# An antibody Fv against a Bacteroidota Activator of Hsp90 ATPase 1 family protein

The Fv covered a surface of strands, a helix and adjoining loops on its target, an Activator of Hsp90 ATPase 1 family protein from Bacteroidota. All structures and effects on binding were computed predictions, not measurements.

Target sequence: MVFSVINCNLSIRGNYMKLVEISAKINAPIEKVWKFWNDTEHVKKWNKASPNWHTPHAENDLRENGGFNIIMEAKDKSFSFDFSGRYTKVICQKEIAFTLGDQRKVDIIFNDKGDHIEIIETFEAEQENPIEMQQKGWQSILNNFKKYVESH

Starting Fv: VH: QVQLVQSGAEVKKPGSSVKVSCKASGGTVGYSQDSWVRQAPGQGLEYLGYIDFKKGRTRYNQKFKGRVTITADKSTSTAYMELSSLRSEDTAVYYCARYRVLGIFFPVLPYWGQGTMVTVSS VL: DVVMTQSPLSLPVTLGQPASISCRSSQSLLEGGFFHGLYWFQQRPGQSPRRLIYKAPYRSSGVPDRFSGSGSGTDFTLKISRVEAEDVGVYYCMQAKTAPPTFGQGTKLEIK

Numbering is sequential along each chain. Binder residues are marked VH or VL, and unmarked residues belong to the target. Each mutant was built on, and compared with, the working design, the best found up to that point.

## The aromatic patch and its borders

The first mutant changed VH glycine 103 to phenylalanine and VL glutamate 31 to phenylalanine. The glycine had grazed Phe81, Phe83 and Arg104, and the glutamate Ser50 and Asn52. Predicted binding was essentially flat, and neither mutation was kept. VH Phe103 reached Gly137, Trp138 and Ile141, and VL Phe31 met Asn52 and Trp53, but lost hydrogen bonds to Lys77 and Arg104 may have offset this packing.

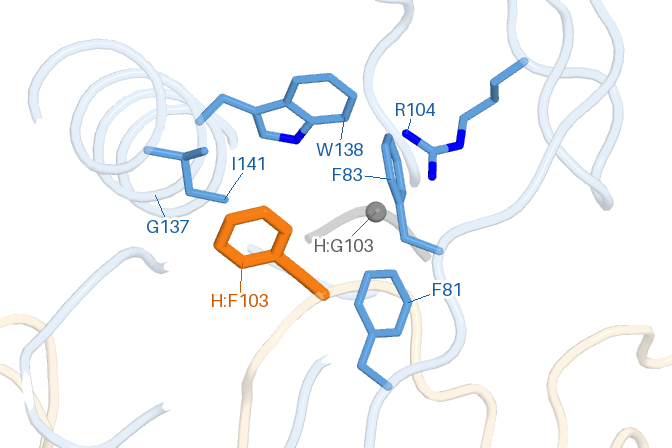
VH glycine 103 to phenylalanine near Phe81, Trp138 and Ile141, with the old residue gray, the new orange and the target blue. The close-ups each come from a single predicted structure, whose polar contacts are dashed; only those that persist from model to model count as bonds in the text.

The next mutant combined VH glutamine 33 to tryptophan, VH arginine 100 to tyrosine and VL glycine 32 to leucine. The glutamine had touched Phe79 and hydrogen-bonded to the Ser80 backbone, the arginine had paired with Glu128, and the glycine had skimmed Ser50 through Asn52. These mutations greatly weakened predicted binding and were discarded. No reliable pose emerged, possibly because bulky groups replaced polar contacts.

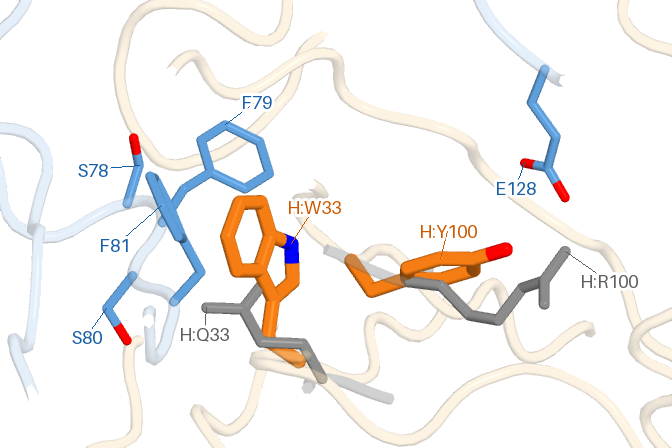
VH glutamine 33 to tryptophan and VH arginine 100 to tyrosine, laid onto the earlier pose beside Phe79, Ser80 and Glu128.

VL glutamate 31 to phenylalanine, beside Ser50 and Asn52, was then tried alone. The outcome was a large predicted loss of binding, and it was dropped. The Fv could not be placed confidently, suggesting that VH Phe103 had earlier compensated for a harmful mutation.

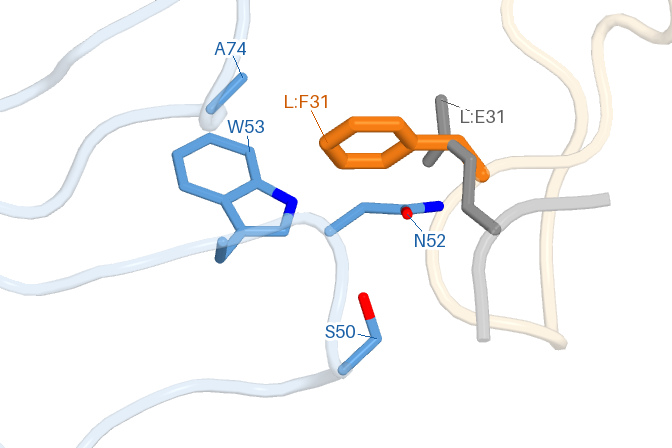
VL glutamate 31 to phenylalanine near Ser50, Asn52 and Trp53.

VH arginine 57 to threonine altered a CDR-H2 residue that had formed a salt bridge with Glu73. This mutant showed poorer predicted binding and was set aside. Its pose was uncertain; a short, neutral threonine probably could not replace the charge pair.

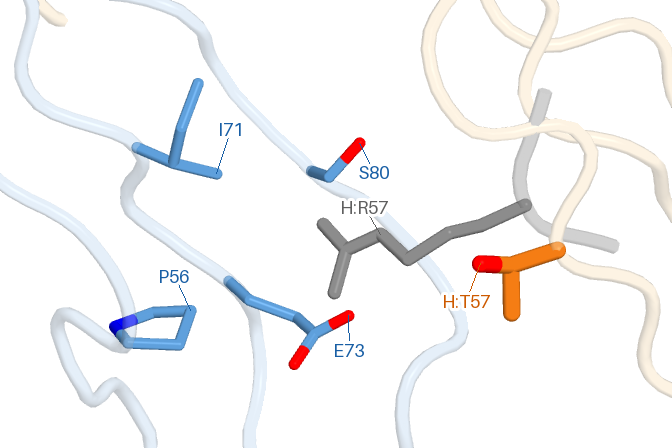
VH arginine 57 to threonine near Ile71 and Glu73.

## The helix and the facing strands

VH valine 29 to serine, VH tyrosine 99 to serine and VL phenylalanine 35 to alanine came together. The valine had no lasting contact, the tyrosine had brushed Phe79 and Phe81, and the phenylalanine had rested on Met133, Lys136 and Gly137. Predicted binding was sharply down, and the working design stood. No dependable pose formed, perhaps partly because alanine left the helix uncovered.

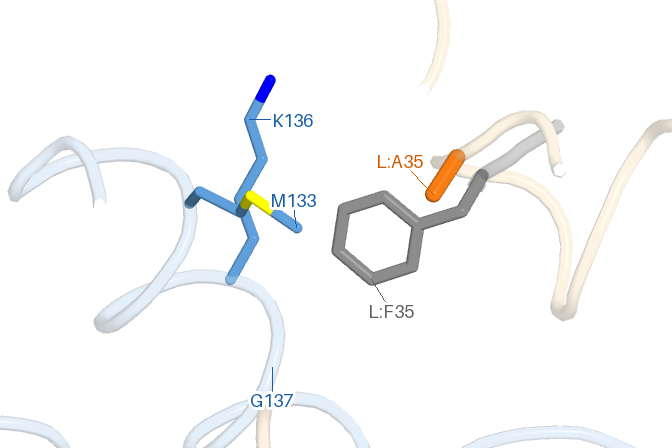
VL phenylalanine 35 to alanine beside Met133, Lys136 and Gly137.

Another mutant paired VH isoleucine 104 to asparagine with VH valine 108 to asparagine. The isoleucine had lain against Phe83, Gly137, Trp138 and Ile141, and the valine against Phe79. The pair severely weakened modelled binding and was rejected. The complex was poorly defined; polar amides are costly to bury and probably did not suit this hydrophobic surface.

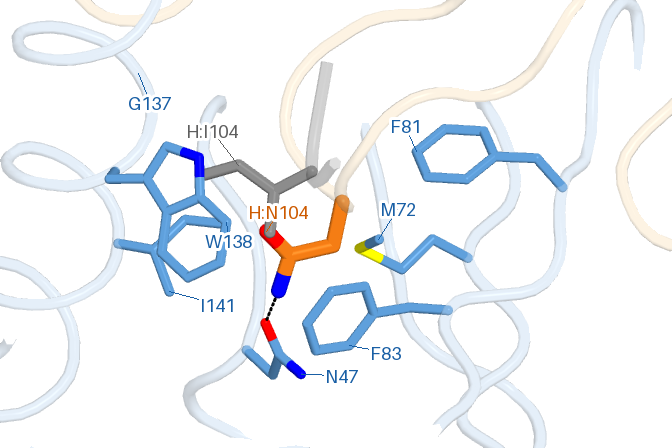
VH isoleucine 104 to asparagine among Phe83, Trp138 and Ile141.

VL phenylalanine 35 to threonine revisited the contact with Met133, Lys136 and Gly137. The outcome was a predicted loss of binding, so phenylalanine stayed. Although the pose was unreliable, this single mutation suggested that the helix favored a broad nonpolar partner, consistent with the alanine-containing mutant.

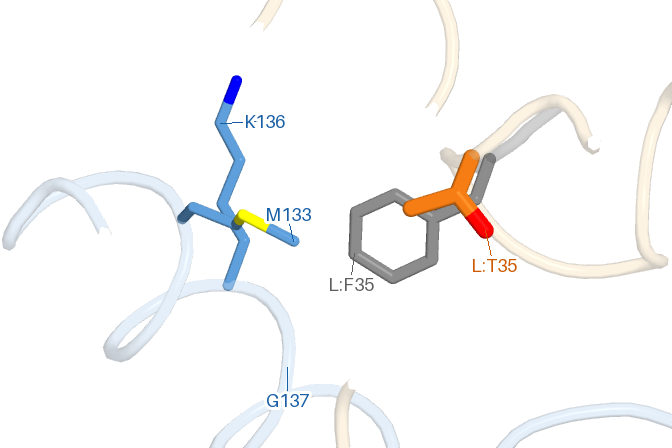
VL phenylalanine 35 to threonine beside Met133, Lys136 and Gly137.

VH glycine 103 to phenylalanine returned with VH isoleucine 104 to phenylalanine and VL alanine 99 to leucine. The glycine had sat near Phe81, the isoleucine between Phe83 and the helix, and the alanine against Asp76 and Ser78. This mutant showed better predicted binding and became the working design. VH Phe103 covered Met133, Gln134, Gly137 and Trp138, VH Phe104 met Ala49, Trp53, Met72 and Phe81, and VL Leu99 touched Ser78. Wider hydrophobic coverage plausibly outweighed losing the VH Arg57 salt bridge, though no single mutation could be credited.

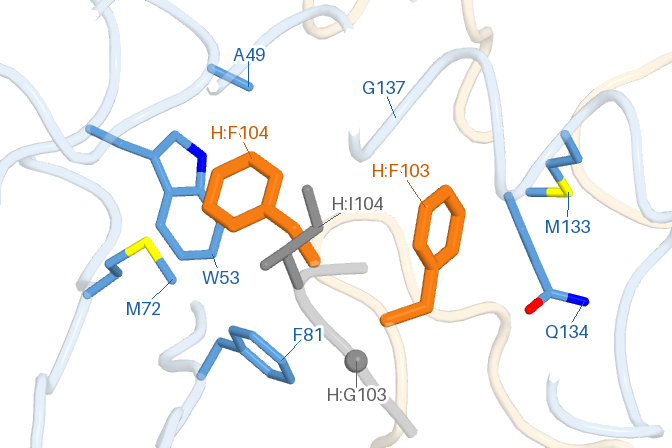
VH isoleucine 104 and VH glycine 103, each changed to phenylalanine, among Trp53, Met72, Phe81 and Met133.

## Glu128, Glu73 and Phe79

VH proline 110 to lysine changed a CDR-H3 residue with no persistent target contact. Predicted binding was up by a large margin, and the mutation was carried forward. The lysine formed a salt bridge with Glu128, and VL Tyr54 gained a hydrogen bond to Asn129. Added positive charge beside this acidic loop was the likely cause.

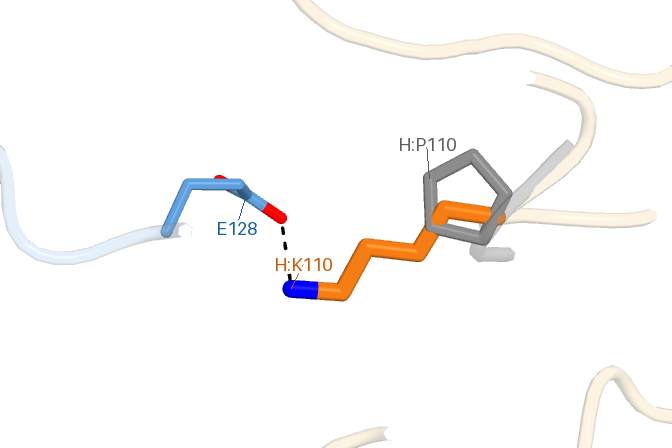
VH proline 110 to lysine beside Glu128.

The following mutant carried VH arginine 59 to glutamate, VH valine 101 to tyrosine and VH lysine 110 to tyrosine. The arginine had engaged Glu73 and Lys77, the valine Phe81, and the lysine Glu128. Together they greatly weakened expected binding, and none was retained. No trustworthy pose was found; removing salt bridges and placing an acid near Glu73 may both have contributed.

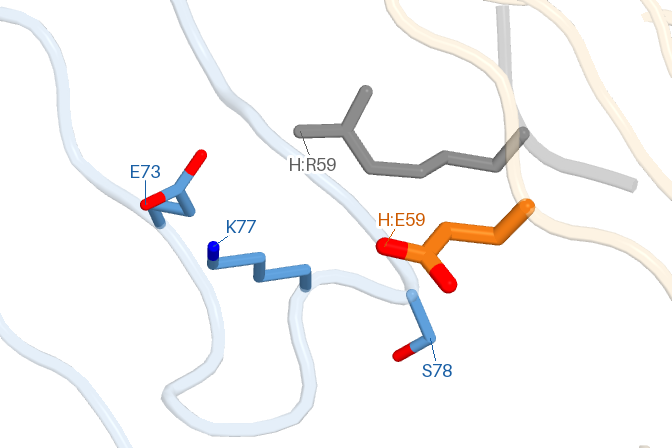
VH arginine 59 to glutamate near Glu73, Lys77 and Ser78.

VH serine 32 to valine accompanied VL proline 101 to phenylalanine. The serine had no regular contact, while the proline had touched Phe79. The outcome was a predicted gain in binding, and both joined the working design. VH Val32 made no stable contact, VL Phe101 lay against Phe79, and VL Thr98 gained hydrogen bonds to Asp76 and Ser78. Aromatic packing or an adjusted CDR-L3 could explain the gain, but the mutations were not separated.

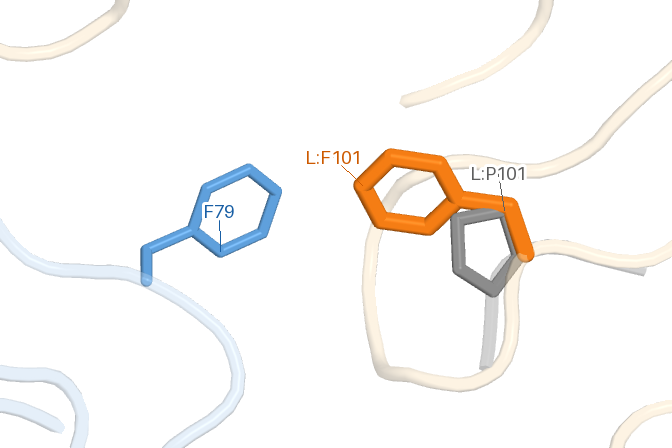
VL proline 101 to phenylalanine beside Phe79.

## The loop into the helix and the Phe81 strand

VH arginine 100 to leucine was combined with VH proline 107 to serine. The arginine had formed a salt bridge with Glu128, and the proline had rested on Asn129 and Met133. This mutant showed much poorer predicted binding and was dropped. Neither replacement held a target contact, which probably accounted for the loss.

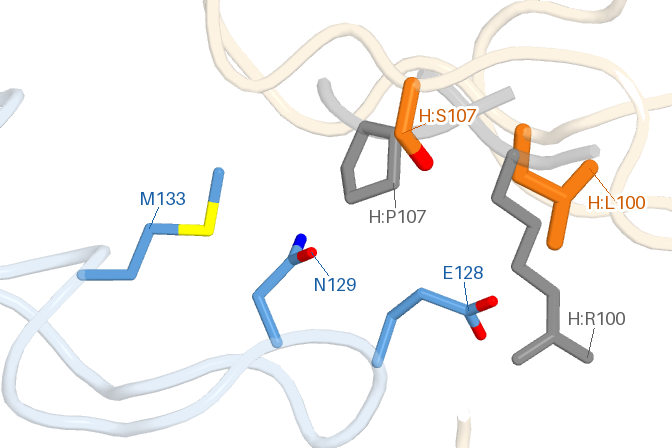
VH proline 107 to serine and VH arginine 100 to leucine near Glu128, Asn129 and Met133.

Next came VH tyrosine 31 to lysine, VH tyrosine 111 to lysine and VL tyrosine 54 to histidine. The first tyrosine had contacted Phe81 and Asp82, the second had hydrogen-bonded to Glu128, and the third to Asn129 while touching Met133. Computed binding was steeply down, and all three tyrosines stayed. VH Lys31 kept only Asp82, VL His54 kept only Met133, and VH Lys111 disengaged. Lost packing and hydrogen bonds probably mattered, and a lysine near Glu128 did not guarantee a salt bridge.

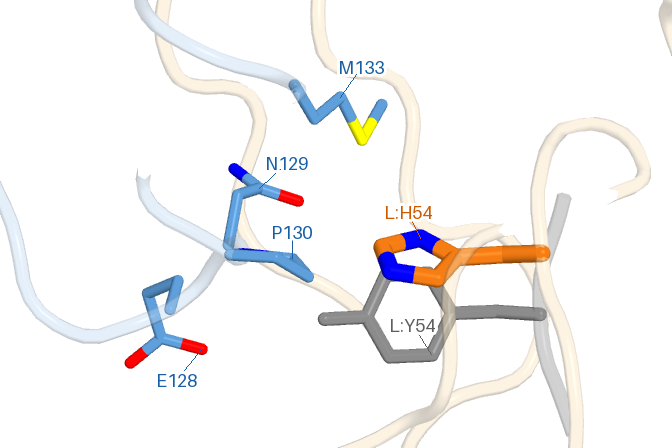
VL tyrosine 54 to histidine near Asn129, Pro130 and Met133.

VH tyrosine 31 to glutamine and VH valine 101 to isoleucine changed residues that had both touched Phe81. They weakened predicted binding and were not adopted. The isoleucine preserved that contact, whereas the glutamine held only Asp82. Losing the ring may have contributed, as may the broken contacts of VH Lys54 with Ser84 and VH Arg59 with Glu73.

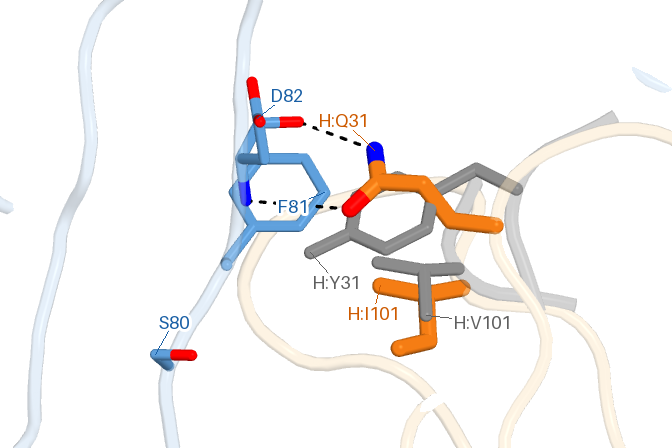
VH tyrosine 31 to glutamine and VH valine 101 to isoleucine beside Phe81 and Asp82.

VH leucine 102 to glutamine was paired with VH phenylalanine 106 to proline. The leucine had touched Glu126 and Glu128, its backbone hydrogen-bonding to Arg104, and the phenylalanine had covered Phe79 and Phe81. The outcome was a predicted loss of binding, and the pair was rejected. The glutamine made only glancing contacts, while the proline met Trp53 and Phe79. Neighboring residues changed partners, suggesting a less favorable CDR-H3 arrangement.

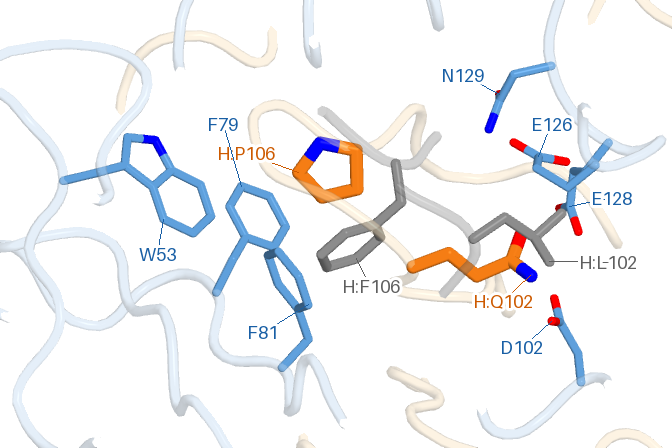
VH leucine 102 to glutamine and VH phenylalanine 106 to proline among Trp53, Phe79, Phe81 and Glu128.

VL tyrosine 54 to histidine was also tried with VL tyrosine 58 to methionine. Both tyrosines had touched Met133, the first also hydrogen-bonding to Asn129 and the second resting on Pro130. The mutant showed far poorer predicted binding and was discarded. The methionine kept its partners, but the histidine only grazed Glu128 and Asn129. Both histidine mutants lacked the Asn129 hydrogen bond, suggesting insufficient reach, although neither isolated that mutation.

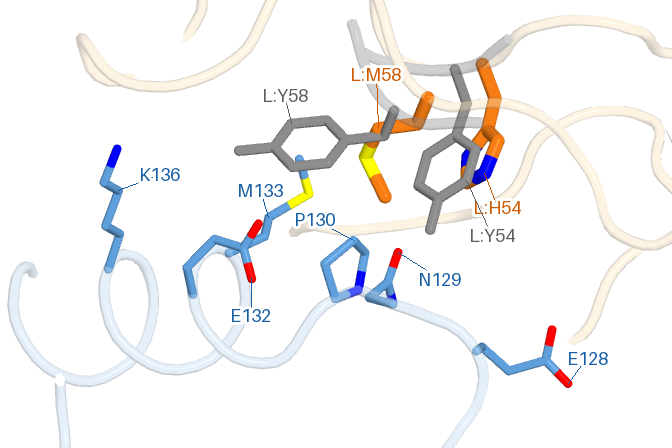
VL tyrosine 58 to methionine and VL tyrosine 54 to histidine near Asn129, Pro130 and Met133.

## The whole interface

The best design carried VH Val32, VH Phe103, VH Phe104, VH Lys110, VL Leu99 and VL Phe101. It was predicted to bind far better than the starting Fv, with a confidently modelled interface.

Final Fv: VH: QVQLVQSGAEVKKPGSSVKVSCKASGGTVGYVQDSWVRQAPGQGLEYLGYIDFKKGRTRYNQKFKGRVTITADKSTSTAYMELSSLRSEDTAVYYCARYRVLFFFFPVLKYWGQGTMVTVSS VL: DVVMTQSPLSLPVTLGQPASISCRSSQSLLEGGFFHGLYWFQQRPGQSPRRLIYKAPYRSSGVPDRFSGSGSGTDFTLKISRVEAEDVGVYYCMQAKTLPFTFGQGTKLEIK

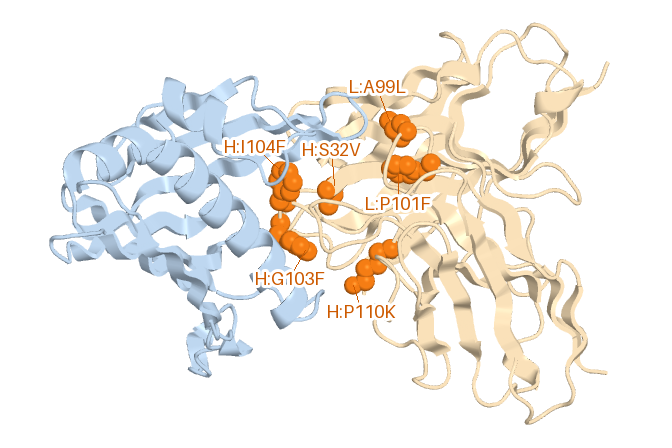
The final complex, with the target pale blue, the binder pale orange and side chains differing from the start as orange spheres.

The predictions favored a hydrophobic CDR-H3, with phenylalanines at VH 103 through 106 spanning Trp53, Phe79, Phe81 and the helix. Aromatic residues flanked it: VL Phe35, VL Tyr54 and VL Tyr58 around Met133, VH Tyr31 on Phe81, and VL Phe101 on Phe79. At the acidic margins they favored long, positive side chains, with VH Lys110 and VH Arg100 at Glu128, and VH Arg57 and VH Arg59 at Glu73. Single mutations supported VH Lys110, VH Arg57, VL Phe35 and VL Glu31; the other preferences rested on combined mutations or modelled contacts. The predictions argued against small or polar replacements on the hydrophobic surface, removing positive charges that faced the glutamates, replacing the hydrogen-bonding tyrosines, and placing phenylalanine at VL 31 on its own.